A tryptophan near the start of a helix is the landmark of this site on a DUF4406 domain-containing protein from Bacteroidota. Beyond it stretches a largely helical surface of leucines and isoleucines, edged with polar and charged residues.

The target sequence: MKKCYIAGYIGDLPAEIYTANFEAAKQEVIALGFEPVSPLDLPHCHNRTWCDYMREDLIALLSCHSVYALRNWRKSPGATIEINLALSVGIHIIHQL

The starting design, a 63-residue minibinder: QDELDRAFYPIAKKVLRKYKDKEDFRDLSEDELRKIVDDLLDGIEDFLEKRGLDIDEFEKFFR

Predicted starting complex, target first:
């Protein structure tokens, strides 16, 4: 099954909200026939820097066939980097409606 | 955000030029992927430094 990375906004949203957003996105990705890869599930070790988080996220993205861009992704510089990387390497972008 | 889009494209193009013969990054080893990502993040850090921003200060803004 092809993997699909989920790119979306976490920022200063309450944990309940961003968790719900990413969980809903996982179900949408499954319904499209792909295996979801959520940054919330990745092994982010002890919180040191934003770069440490992004490093693991971008490695995971490059291993995916496509990216599912959440409606709020433009609020997130991290998701913006992910989308631009996908465009640069030819990974297909699916936009949440 | 527009500045990030404009800055990221030149950074990515430079980094990925080393891999222009590679059409599918999904088959690269984790070590190779990590190298690519490290180079990309180095480029982003340099871009932010030129604007007087520390990437750690960037964290609270870019989660």

Every structure here is predicted, and every effect reflects a computed assessment of the interface rather than a measurement.

At the outset, the binder's first helix lies along the target from Ile81 to Val89, its second covers target Arg55, Leu58 and Ile59, and its third meets that tryptophan, Trp50. Each round mutates the parent sequence, meaning the best design so far.

What does p.Arg34Met + p.Ile44Val + p.Phe62Tyr do? It scores level with the starting design, which stays. Binder Met34 gives up a salt bridge to target Glu56 but escapes the like charge of target Arg55, while the shorter Val44 only grazes target Ile81. Binder Tyr62 keeps its predecessor's contact with target Trp50 and adds hydrogen bonds to target Asp57 and Gly11. Gains and losses may cancel.

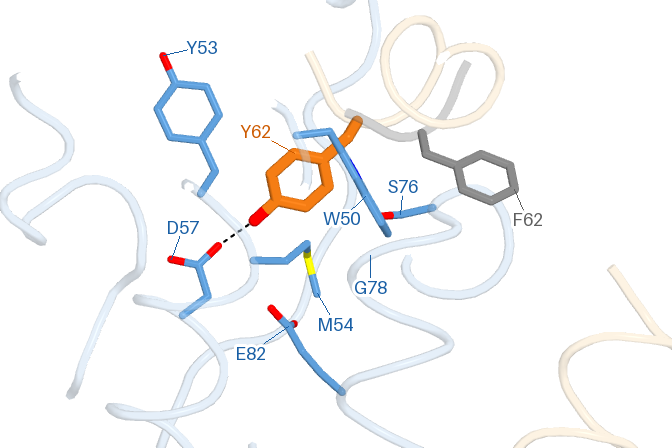
The site of p.Phe62Tyr, with the old side chain gray, the new one orange, and target residues including Trp50, Met54 and Asp57 blue. Only one of the repeated predictions is pictured each time, with dashes for its possible hydrogen bonds; the description keeps to bonds found in a majority of the models.

How does p.Ala12Ser + p.Phe62Gly fare? It scores above the parent sequence and replaces it. Binder Ser12 hydrogen-bonds to target Ser88, which alanine hardly reached, while Gly62 surrenders the ring that lay against target Trp50 and Pro77. The new hydroxyl or a more flexible tail could be responsible, but this round cannot separate them.

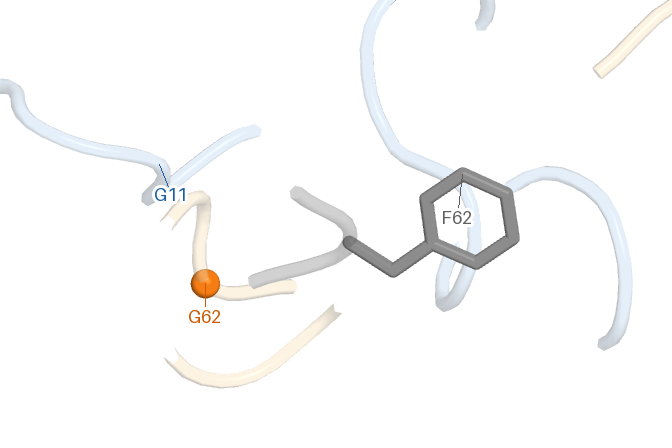
The p.Phe62Gly mutation near target Gly11, with the old binder laid onto the new pose.

What comes of p.Ser12Asn + p.Leu41Lys + p.Phe61Leu? The combination is predicted to be very harmful and is dropped. No reliable pose emerges, so only the old contacts offer clues. Binder Leu41, in the second helix, sits against target Met54, Arg55 and Leu58. A lysine there would plausibly bring positive charge into a greasy patch beside an arginine, though the other mutations may contribute.

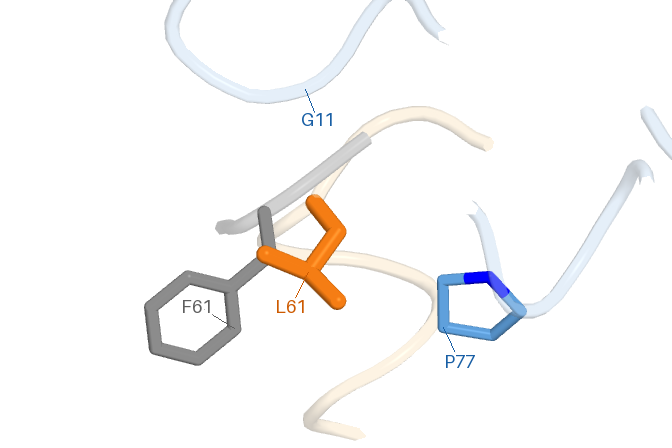
The p.Phe61Leu mutation with target Gly11 and Pro77.

Does p.Leu4Ala + p.Ser12Arg change anything? It is predicted to be harmless but no improvement, so the parent sequence stands. In the first helix, Ala4 meets target Pro77 and Thr80, where leucine met Ile81. Binder Arg12 preserves the hydrogen bond to target Ser88, suggesting room for a much longer polar side chain.

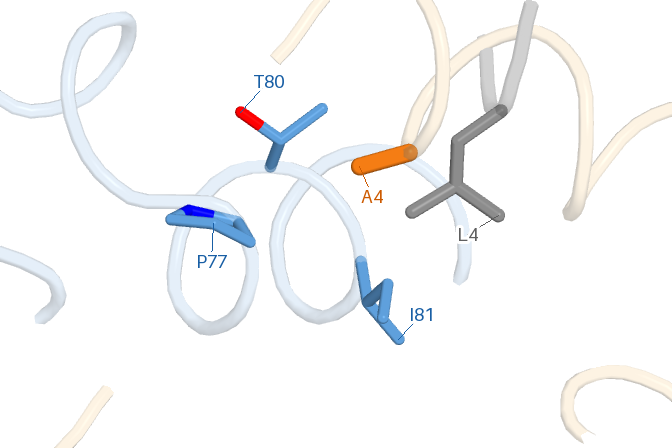
The p.Leu4Ala mutation with target Pro77, Thr80 and Ile81.

What about p.Glu30Arg alone? It scores about the same as the parent sequence and is not kept. The charge reversal in the second helix turns a like-charge encounter with target Glu56 into a salt bridge. However, binder Arg34 loses its own bridge to that glutamate, so one arginine may simply be substituting for another.

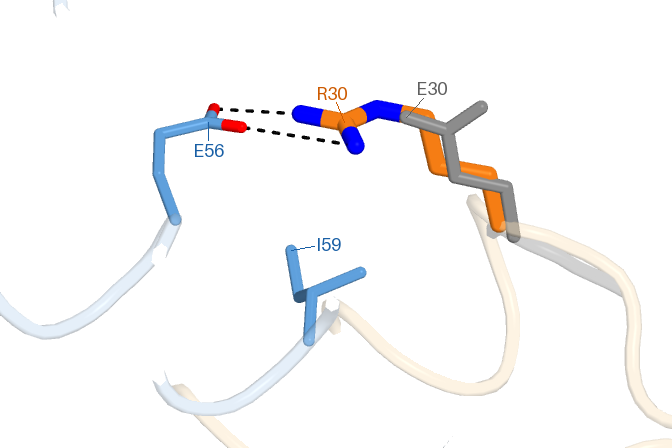
The p.Glu30Arg mutation with target Glu56 and Ile59.

Where does p.Asp5Ser land? It scores above the parent sequence and is carried forward. Binder Asp5 hydrogen-bonds to target Asn84, whereas serine only brushes that residue and Thr80 in this model. The gain belongs to this single mutation, but the contacts do not explain it.

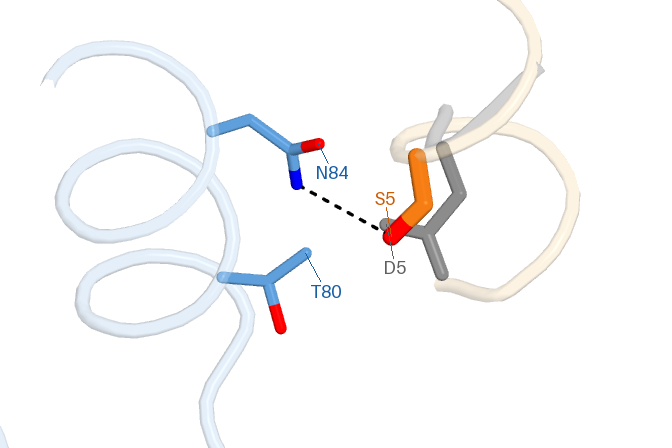
The p.Asp5Ser mutation with target Thr80 and Asn84.

What is the effect of p.Arg26Gln + p.Leu33Phe + p.Arg63Leu? It is predicted to be harmful and is set aside. Arg63, the binder's terminal residue, forms salt bridges with target Asp57 and Glu82; leucine cannot, and rests on target Trp50 and Pro77 instead. That lost charge pairing is a likely cost. Yet binder Gln26 also trades packing along target residues 63 to 65 for a hydrogen bond, and Phe33 loses leucine's contact with target Ile59.

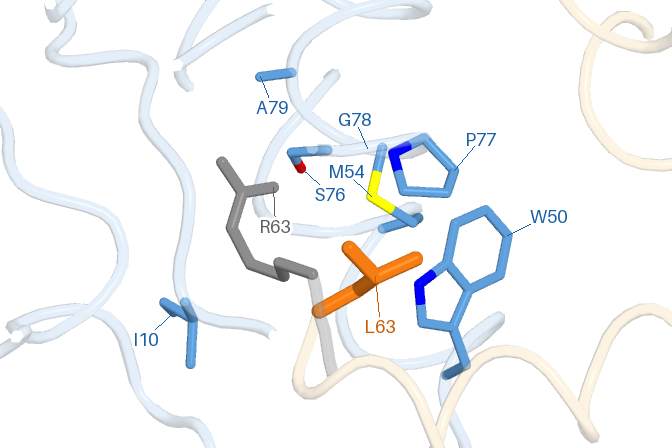
The p.Arg63Leu mutation with target residues including Ile10, Trp50 and Pro77.

And p.Ser5Asp + p.Arg63Glu? This pair scores far below the parent sequence and is discarded. Binder Glu63 loses arginine's salt bridges and places a negative charge near target Asp57, where repulsion is likely. Restoring binder Asp5 also undoes an earlier gain, although its light contacts resemble serine's.

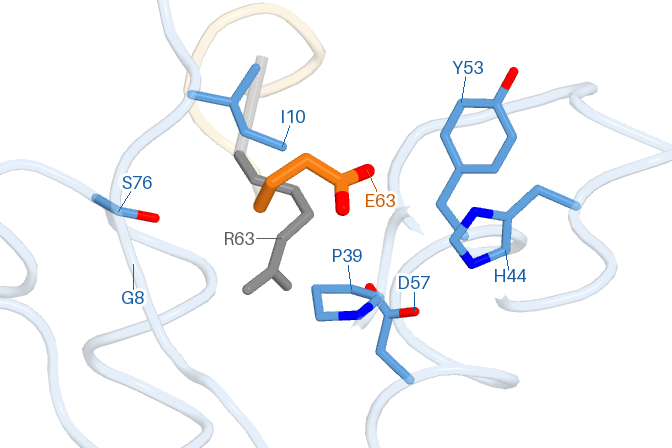
The p.Arg63Glu mutation with target residues including Ile10, Pro39 and Asp57.

How does p.Leu16Val + p.Glu30Arg turn out? It is predicted to be helpful, giving a new parent sequence. Binder Val16 settles against target Ser88 and Val89, which leucine only skimmed, and elsewhere the first helix gains contacts with target Thr80 and Leu87 while losing some others. Binder Arg30 again pairs with target Glu56. Since that mutation was neutral in an earlier background, valine may matter more, but it is not tested alone.

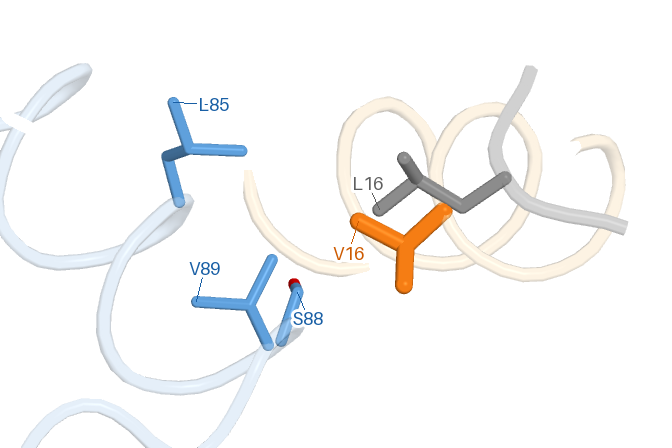
The p.Leu16Val mutation with target Leu85, Ser88 and Val89.

What happens with p.Asp56Ser + p.Glu59Asp + p.Phe61Val, all in the third helix? The design scores below the parent sequence, which is retained. Binder Asp59 keeps a hydrogen bond to the backbone of target Trp50 but loses glutamate's packing there, and Val61 moves onto target Pro77. Binder position 56 has no stable contact either way. Farther off, binder Val16 and Leu41 lose contact with target Ser88 and Leu58 respectively, perhaps reflecting a shifted fit.

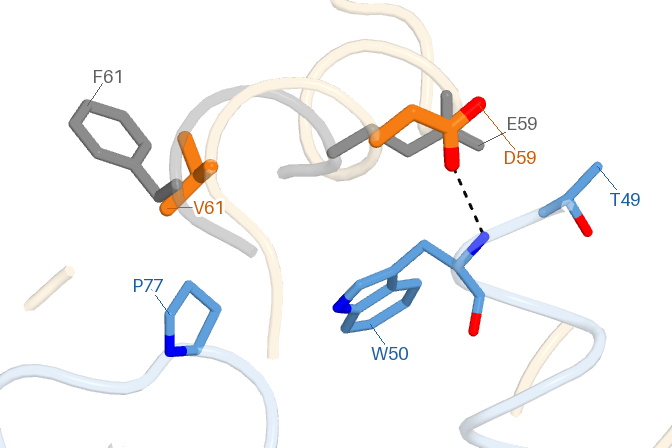
The p.Phe61Val and p.Glu59Asp mutations with target Thr49, Trp50 and Pro77.

What do the aromatic rings of p.Arg26Phe + p.Arg30Phe bring? They are predicted to be harmful together, and neither is kept. In the binder's loop, Arg26 lies along target Ser63 and Cys64 and hydrogen-bonds to His65, whereas Phe26 only leans on the histidine. Binder Phe30 exchanges the bridge to target Glu56 for contact with Ile59. These polar edges seem better matched by arginine.

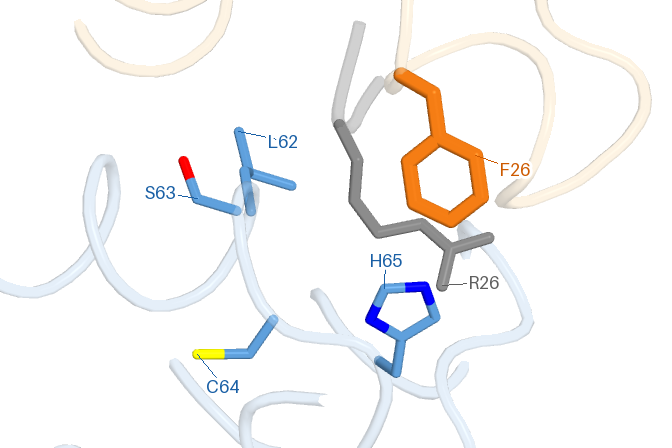
The p.Arg26Phe mutation with target Leu62, Ser63, Cys64 and His65.

How does p.Gln1Lys + p.Phe8Gln compare? It scores far below the parent sequence and goes no further. Binder residue 1 has only a glancing contact with target Arg74 to lose. Binder Phe8, however, spreads over target Thr80, Ile81 and Asn84. Glutamine loses the threonine and puts a polar amide against the isoleucine, making it the likelier culprit.

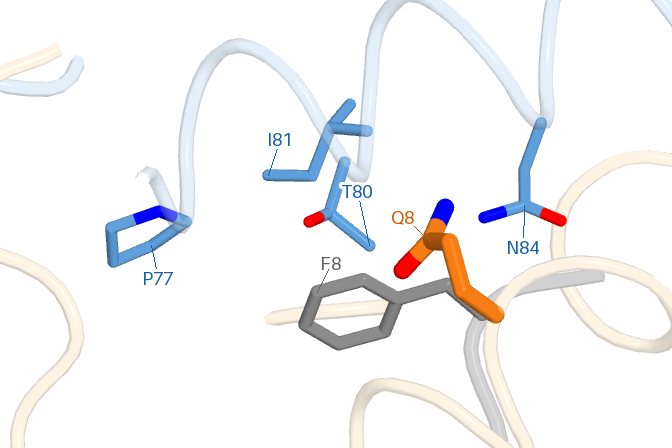
The p.Phe8Gln mutation with target Pro77, Thr80, Ile81 and Asn84.

What follows from p.Val16Glu + p.Phe61Leu? The pair is predicted to be very harmful, leaving the parent sequence in place. Binder Glu16 loses valine's contact with target Val89 and scarcely reaches Ser88; a carboxylate probably suits this nonpolar contact poorly. Binder Leu61 lies against target Pro77 instead of skimming the target loop around Gly11, and may share the blame.

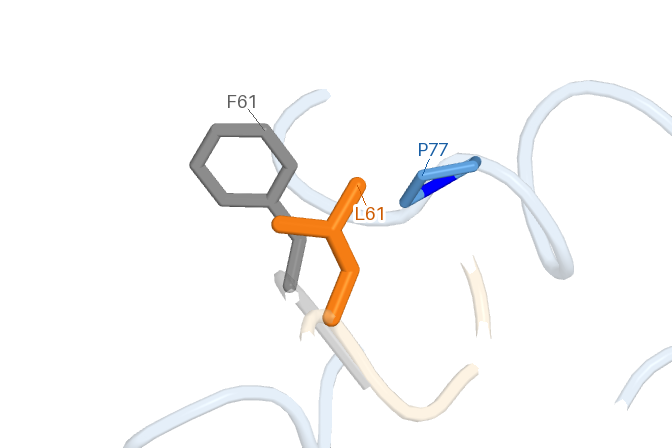
The p.Phe61Leu mutation beside target Pro77.

What of p.Glu23Gly + p.Glu59Asp + p.Phe61Val? It scores above the parent sequence and takes its place. Binder Asp59 stays against target Trp50 without glutamate's hydrogen bond, and Val61, like phenylalanine, only grazes target Tyr9 and Gly11. Binder loop position 23 has no lasting contact before or after. The same mutations at 59 and 61 scored below the same parent sequence alongside p.Asp56Ser, so the accompanying mutation matters, although the contacts do not show why.

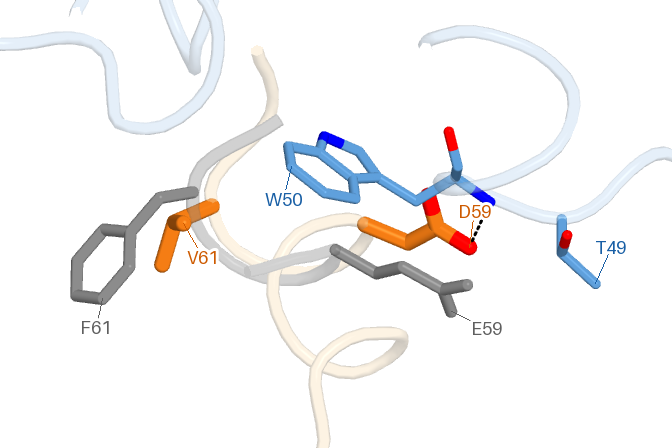
The p.Phe61Val and p.Glu59Asp mutations with target Thr49 and Trp50.

Where does p.Tyr9His + p.Ile36Tyr + p.Arg63Met leave the design? It scores far below the parent sequence and is rejected. By now binder Arg63 supplements its salt bridges with hydrogen bonds to target Tyr5 and the backbone of Gly8, Ile10 and Gly11. Methionine offers only packing, against target Ile10 and Pro39. Losing that polar network probably hurts, though binder His9 also lets go of target Leu87 and Ser88, and Tyr36 adds bulk against target Leu62.

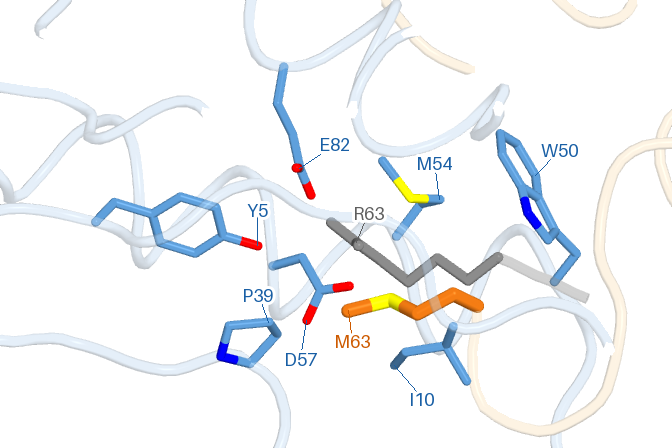
The p.Arg63Met mutation with target residues including Tyr5, Ile10, Asp57 and Glu82.

Does p.Arg17Glu + p.Lys22Leu + p.Glu49Lys matter? The set is predicted to be harmless, with no gain, and is not adopted. None of these positions in the binder's first two helices engages the target consistently before or after, which probably explains why the charge changes are tolerated.

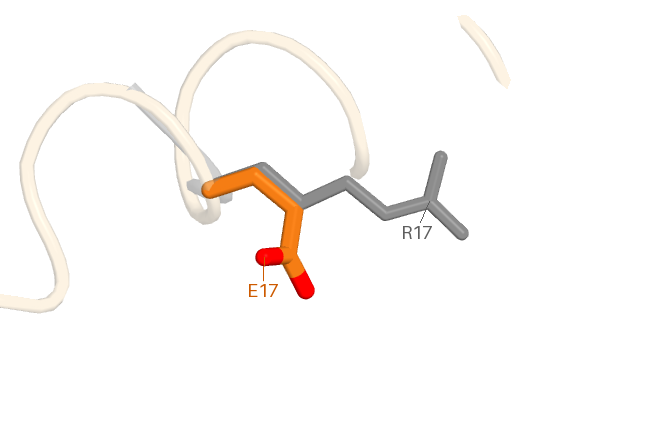
The p.Arg17Glu mutation, with no target residue close enough to be drawn.

What does p.Arg26Trp do by itself? It is predicted to be very harmful, and the parent sequence stays. Like arginine, tryptophan lies against target Ser63, Cys64 and His65, and it adds a backbone hydrogen bond to target Leu62. Meanwhile, binder Ser5, Phe8 and Lys13 lose interactions with target Asn84, Thr80 and Ser88 respectively, as other contacts appear. The bulky ring may nudge the binder into a less favorable position.

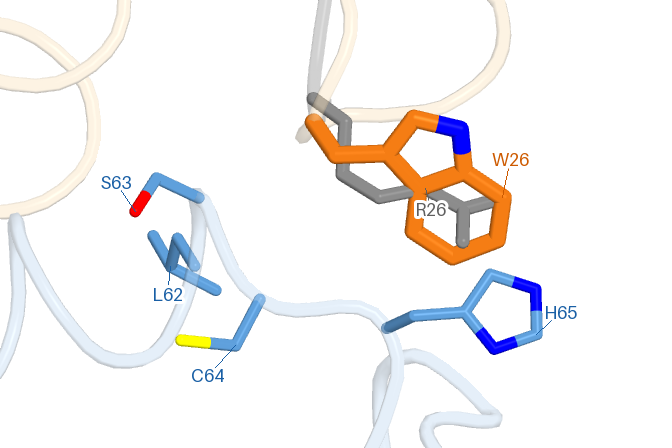
The p.Arg26Trp mutation with target Leu62, Ser63, Cys64 and His65.

The best design overall scores far above the start and has a confidently predicted interface. It carries p.Asp5Ser + p.Ala12Ser + p.Leu16Val + p.Glu23Gly + p.Glu30Arg + p.Glu59Asp + p.Phe61Val + p.Phe62Gly.

Its sequence: QDELSRAFYPISKKVVRKYKDKGDFRDLSRDELRKIVDDLLDGIEDFLEKRGLDIDEFDKVGR

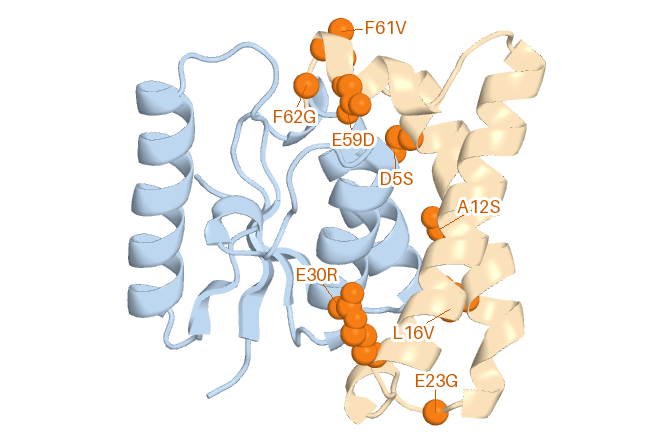
The whole final complex, with the target pale blue, the binder pale orange, and side chains that differ from the start as orange spheres.

For this target, the predictions favor a hydrophobic core with well-placed polar partners around it. On the binder's first helix, that means an aromatic Phe8 over target Ile81, a compact Val16 against target Val89, and serine rather than aspartate at position 5. Binder Leu33, Val37, Leu40, Leu41 and Ile44 cover the target's leucines and isoleucines, while Ile55 and Phe58 meet target Trp50, though several of these positions are never varied.

At the edges, the favored binder has Arg63, following a glycine, reaching target Asp57 and Glu82, and Arg26 lying along target Ser63 to His65. Its Arg30 and Asp38 pair with target Glu56 and Arg55 respectively. The predictions argue against aromatic rings at binder position 26 and, on the evidence of combined mutations, against replacing Arg63, making position 8 polar, or putting charge at 16 or 41.